Sequence changes in a nanobody modeled against a Coleophoma CENP-V/GFA domain-containing protein

The target was a CENP-V/GFA domain-containing protein from Coleophoma.

Target sequence: MASVNGACNCGAVQISIPEADFPKESLLCHCLNCKASGSALASLNLVIPASSVKMEKGQPKKYLETEGASGKPLDRWFCGDCGSPCFSISSAMPEISFVKSGLFMKEFKKTGRTMPAPAKEGWWRNHEEWEKSVGRNVVE

Starting nanobody, numbered sequentially along the chain: QVQLQESGGGLVQAGGSLRLSCAASGSILSGNPMGWYRQAPGKQREFVAISFVGVTAYAGSVKGRFTISRDNAKNTVYLQMNSLEPEDTAVYYCNVYYGGTHYWGQGTQVTVSA

Predicted complex (target, then binder):
Amino acid sequence: MASVNGACNCGAVQISIPEADFPKESLLCHCLNCKASGSALASLNLVIPASSVKMEKGQPKKYLETEGASGKPLDRWFCGDCGSPCFSISSAMPEISFVKSGLFMKEFKKTGRTMPAPAKEGWWRNHEEWEKSVGRNVVE
Amino acid sequence: QVQLQESGGGLVQAGGSLRLSCAASGSILSGNPMGWYRQAPGKQREFVAISFVGVTAYAGSVKGRFTISRDNAKNTVYLQMNSLEPEDTAVYYCNVYYGGTHYWGQGTQVTVSA
């Protein structure tokens, strides 16, 4: 069975996702909590069935976020050793994992695979004035 | 005020097909998660399918047989159900996550006879 492999920065947390469930497009989120948790301009998320995310090595730690833009509790999972954000699961959609694309970037660069481009760019109102949007659909 | 209306349920023989529709108020479908859940007699409501930003996911029991789709121009989400089995008998509910809240339709009955 073909799978797509991802890992945190230090390699202590490793996951795999069946190729059939790996999305062709991604979601870029500019909410302030995504910016804070990743120290980034936005989070680039791969929206994947939670049951399809297999833990191959290690266990991430959980931060329960109760004050976010969605108004529903969100579990942000991250590597306890290196801090890499791994995935988030909302209590509103427990069947879905918002997997952080950063887990795949080292592997994709090595194999020449392109990261799925964002179909949606949410919370755009939080962008810095020097940024340009990159998603097909931009939502403030 | 979010309103959801399911339709398309009915009685079908095993092996048959049905297409469920869920009409939503306004333009709430664009960019928001929408899905289908079902509840069989005496059982808890269970996840069937979800569509979000061009991504779909399915419960294992329906994967390959059911297809969720959406028509944003009509503010409608669909569930195409093929190769139906008696175990698919349930009330099917449409759901949208909007403004921090889940909204549910009234449900539509699907009955699959042997």

All structures and effects on binding described here were computed, and none has been tested by experiment.

Mutant 1 combined Y97V and G100F in CDR3 of the nanobody. Y97 had rested against target K72 and A92, while G100 only grazed S70 and K72. Predicted binding was essentially unchanged, and the starting design remained the parent sequence. V97 made no consistent contact, whereas F100 lay against target S70, so a loss at one position may have offset a gain at the other.

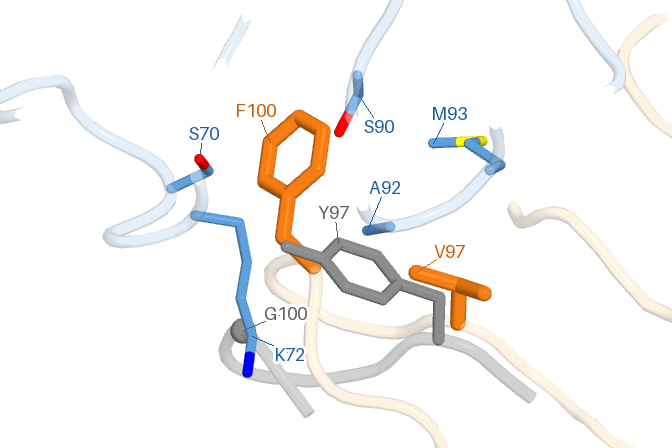
Y97V and G100F near target S70, K72, A92 and M93, with old side chains in gray, new ones in orange and target residues in blue. In every panel, a dashed line is a polar contact in that particular model; only those that persist from model to model count as bonds in the text.

Mutant 2 carried V55L in CDR2, where the valine had contacted target V47. It was about equal to the parent sequence in predicted binding and was not kept. L55 met target L27 instead. Nanobody F52 traded L27 for M93, Y37 gained E95 and A57 lost P49, suggesting that the longer side chain redistributed contacts without net benefit.

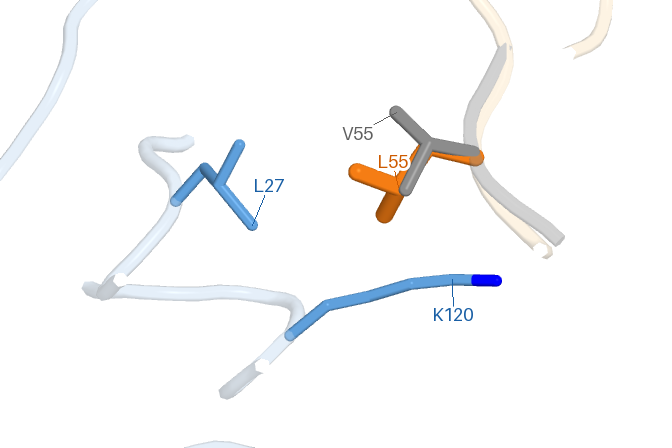
V55L near target L27 and K120, with the old binder superimposed on the new pose.

Mutant 3 paired F52L with G100L. In CDR2, F52 had sat against a hydrophobic patch formed by target L27, V47 and F98, while G100 was at the fringe of the interface. This was a poorer predicted binder and was discarded. No reliable binding mode emerged. Leucine may cover the patch less fully than an aromatic ring, although the two changes were not separated.

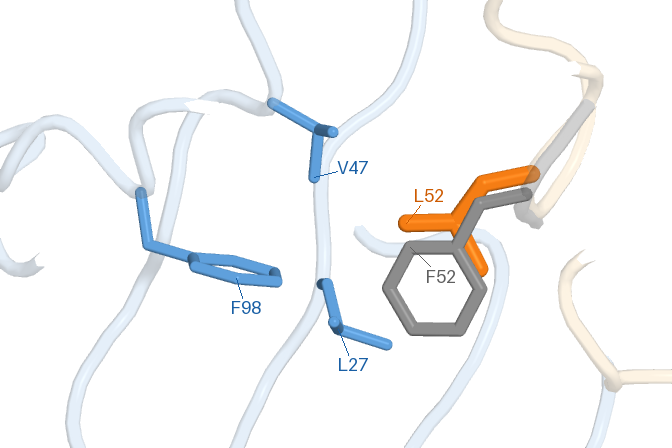
F52L with target L27, V47 and F98.

Mutant 4 introduced P33K in CDR1 and A57Y in CDR2, replacing residues that had touched target M93 and P49, respectively. Predicted binding was reduced, so neither change was retained. The nanobody could not be placed with confidence. A charge beside the nonpolar methionine or a bulky ring beside the proline could each have been responsible.

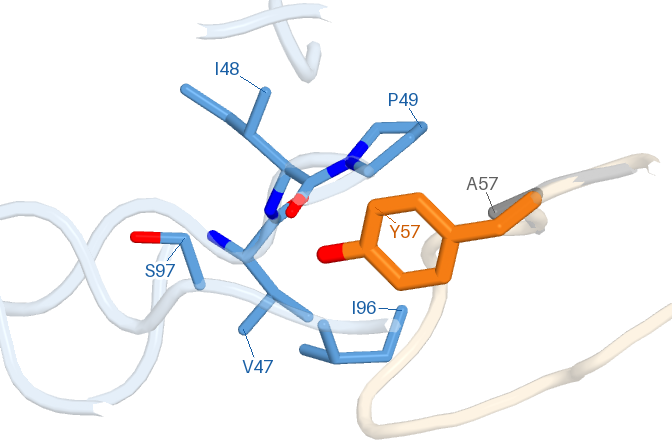
A57Y near target V47, I48, P49 and I96, with the mutant superimposed on the earlier pose.

Mutant 5 combined G31F in CDR1 with G100S. G31 had formed a backbone hydrogen bond to target K120, and G100 had lightly brushed S70 and K72. The mutant was a better predicted binder and became the parent sequence. F31 lay against target K120, N137 and V139, while S100 only skimmed S70. Nanobody V55 gained contact with P49, and the salt bridge from framework K63 to target D21 disappeared. The surface buried by the new ring is a plausible explanation, but a contribution from S100 cannot be excluded.

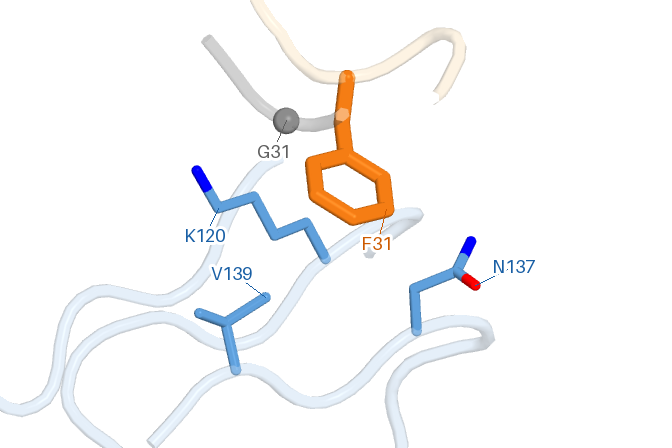
G31F with target K120, N137 and V139.

Mutant 6 contained L29I and F52N. L29 in CDR1 had no persistent target contact, whereas F52 covered target L27, V47 and F98. Predicted binding was greatly reduced, and both changes were dropped. The model gave no dependable placement. A small polar amide would probably suit this hydrophobic patch poorly, though L29I might also have disturbed its loop.

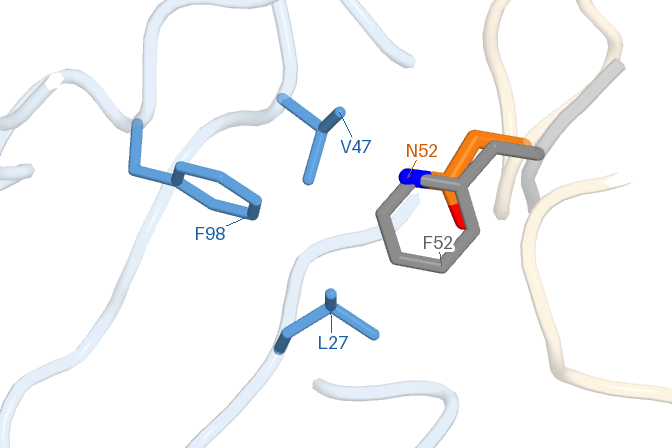
F52N with target L27, V47 and F98.

Mutant 7 made the single CDR2 change V53L, at a residue that contacted target L27 in the parent sequence. Predicted binding improved greatly, and L53 was carried forward. The leucine itself made only glancing contacts with target S26, L27, V47 and A119, which hardly explained so large an effect. However, nanobody F31 exchanged V139 for A119 and R136 and formed a backbone hydrogen bond to K120. The benefit may therefore have been indirect, arising from a better seating of CDR1.

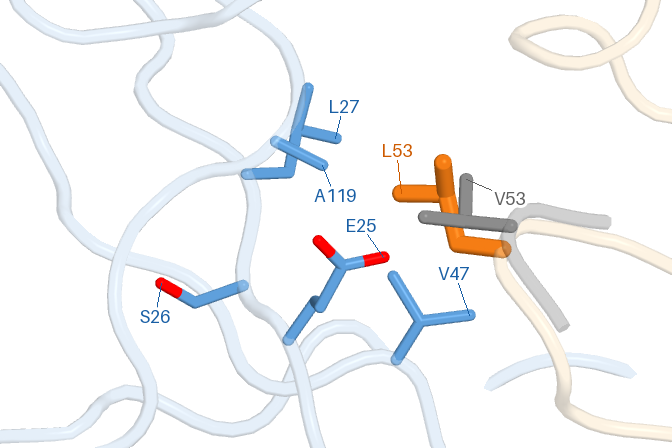
V53L with target S26, L27, V47 and A119.

Mutant 8 carried V55S. By this stage, V55 lay against target P23, V47, I48 and P49. The result was a better predicted binder, which was adopted as the parent sequence. S55 still touched V47 and now hydrogen-bonded to its backbone. A small polar side chain probably suited this site because it could reach the backbone of the target strand without crowding its neighbors.

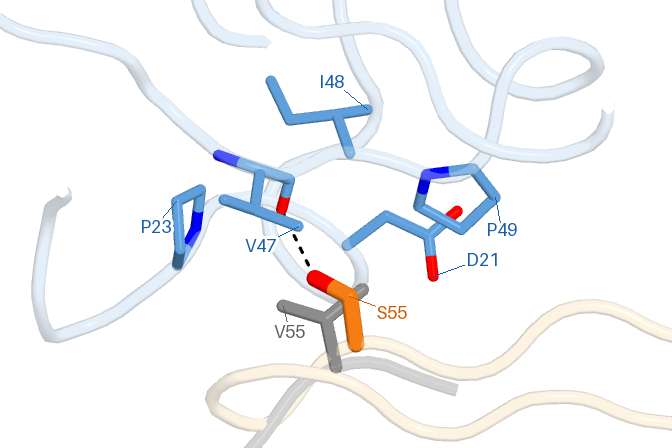
V55S with target P23, V47, I48 and P49.

Mutant 9 combined F31Y and S55Y. F31 had contacted target A119, R136 and N137 and bonded through its backbone to K120, while S55 bonded to the V47 backbone. This was a much poorer predicted binder and was set aside. No trustworthy arrangement of the complex was found. Tyrosine was plausibly too large to take the place of serine, although the added hydroxyl at position 31 may have contributed.

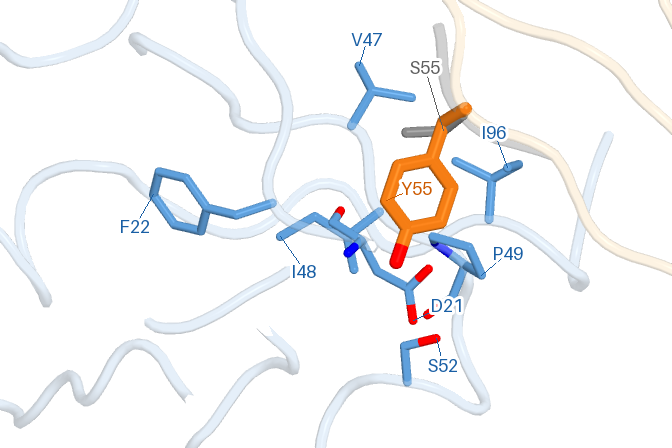
S55Y near target D21, V47, I48 and P49, with the mutant superimposed on the earlier pose.

Mutant 10 paired T56W in CDR2 with Y97F. T56 had been in marginal contact with target P49, and Y97 now rested against A92 and M93. Predicted binding fell sharply, and the parent sequence was kept. Both new residues preserved those contacts, but nanobody S100 lost a backbone hydrogen bond that it had been making to target K72. The contacts did not clearly account for the size of the loss or show which change caused it.

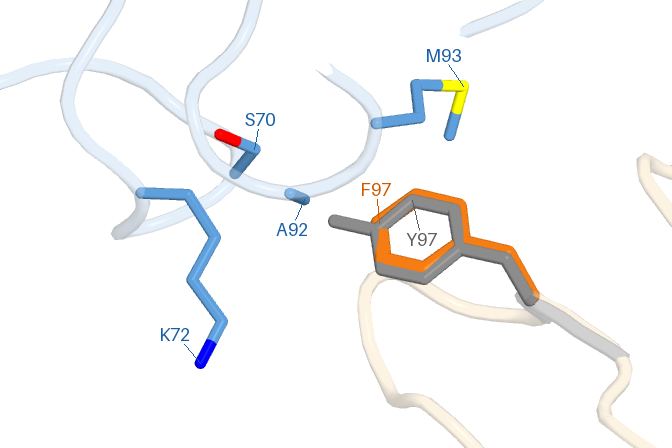
Y97F with target S70, K72, A92 and M93.

Mutant 11 changed the same peripheral threonine, near target P49, through T56M alone. Predicted binding stayed about the same, and the change was not adopted. M56 likewise only brushed P49, so its extra length apparently found little surface to bury.

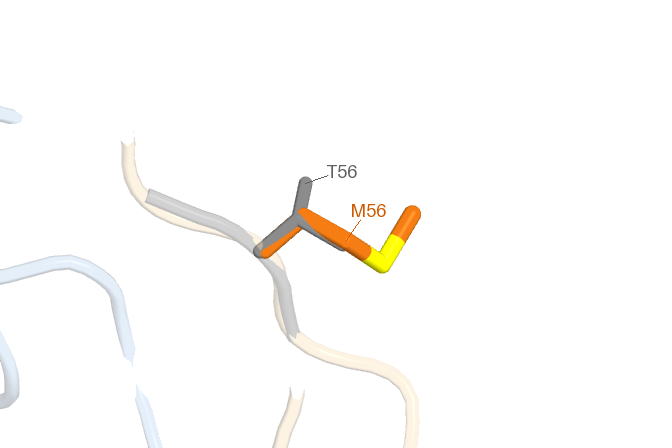
T56M, with no target residue close enough to be drawn.

Mutant 12 replaced two aromatic residues through F31L and Y97T. F31 had engaged target A119, K120, R136 and N137, and Y97 had contacted A92 and M93. The mutant was a poorer predicted binder and was not pursued. L31 touched only K120 and N137, and T97 only M93. Nanobody S55 gained P49, but hydrogen bonds from N32 to target K120 and from the S100 backbone to K72 were lost. The smaller side chains may have supported their loops less well, though their separate effects were unresolved.

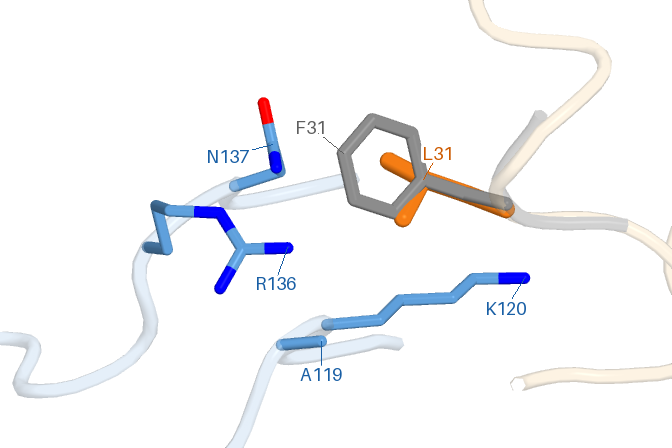
F31L with target A119, K120, R136 and N137.

Mutant 13 carried S55N, replacing the serine that touched target V47 and bonded to its backbone. Predicted binding was reduced, and serine was retained. N55 hydrogen-bonded to the backbones of both D21 and V47, and its side chain lay against P49 rather than V47. The added bond brought no net gain, perhaps because the larger amide fitted less well or cost more to remove from water.

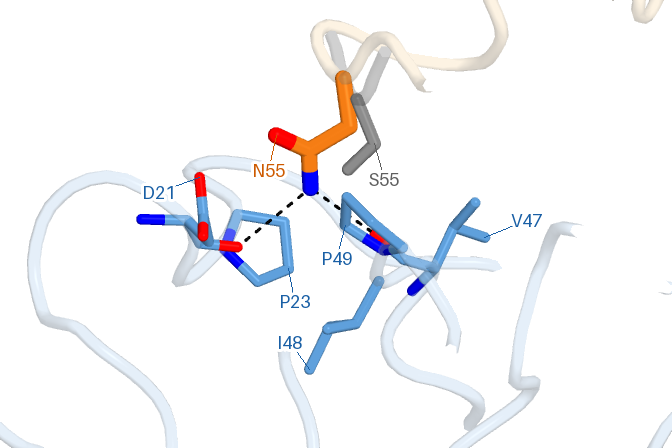
S55N with target D21, V47 and P49.

Mutant 14 added a hydroxyl through F52Y to the ring that covered target L27, V47 and F98. Predicted binding was effectively unchanged, so phenylalanine stayed. Y52 kept these contacts and also reached M93, while nanobody N32 lost its hydrogen bond to target K120. The patch appeared to accept either aromatic ring.

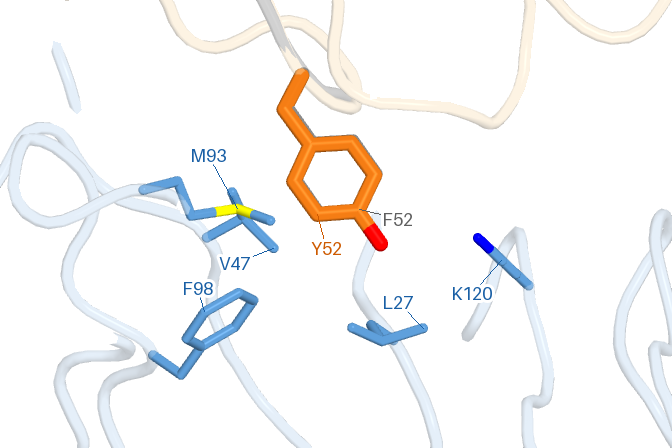
F52Y with target L27, V47, M93, F98 and K120.

Mutant 15 introduced S55R in place of the serine bonded to the target V47 backbone. It was a far poorer predicted binder and was rejected. R55 instead lay against target P23 and bonded to the A20 backbone, and the hydrogen bond from nanobody N32 to K120 was lost. The long, charged side chain probably could not fit where serine had sat.

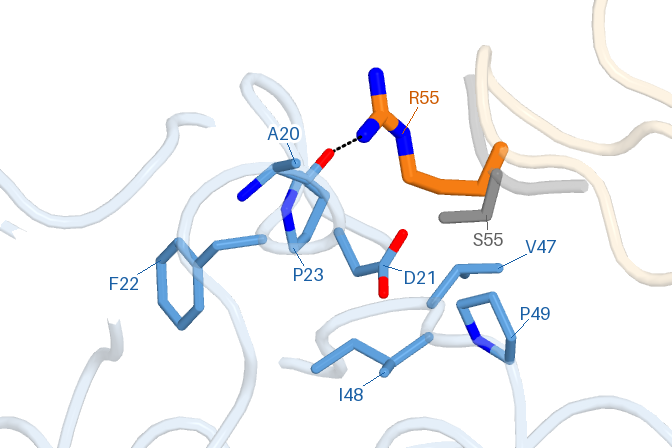
S55R with target A20, P23 and V47.

The best design overall was mutant 8, which carried G31F, V53L, V55S and G100S. It was a much better predicted binder than the starting nanobody, and its interface was modeled with confidence.

Final sequence: QVQLQESGGGLVQAGGSLRLSCAASGSILSFNPMGWYRQAPGKQREFVAISFLGSTAYAGSVKGRFTISRDNAKNTVYLQMNSLEPEDTAVYYCNVYYGSTHYWGQGTQVTVSA

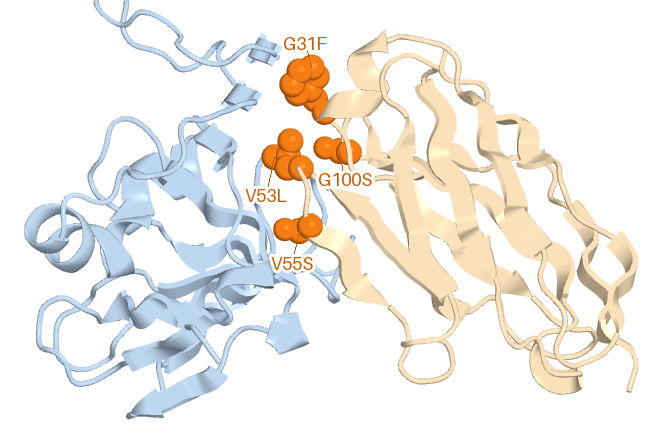
The final complex, with the target in pale blue, the nanobody in pale orange and side chains that differ from the start as orange spheres.

For this target, the predictions favored an aromatic residue at nanobody position 52 over target L27, V47 and F98, leucine at 53, and a small hydrogen-bonding serine at 55 beside the V47 backbone. They also favored retaining F31 against target A119, R136 and N137, with its backbone and N32 bonded to K120. In CDR3, Y97 met target A92 and M93, S100 bonded to K72 and H102 to the A92 backbone, while nanobody P33, F47 and I50 contacted target M93, E95 and I96, respectively. The clearest changes to avoid were asparagine and especially arginine at 55. Mutants with a nonaromatic residue at 52, tyrosine at 55, or replacements of F31 were also poorer predicted binders, but each carried a second change, so those cautions are less certain.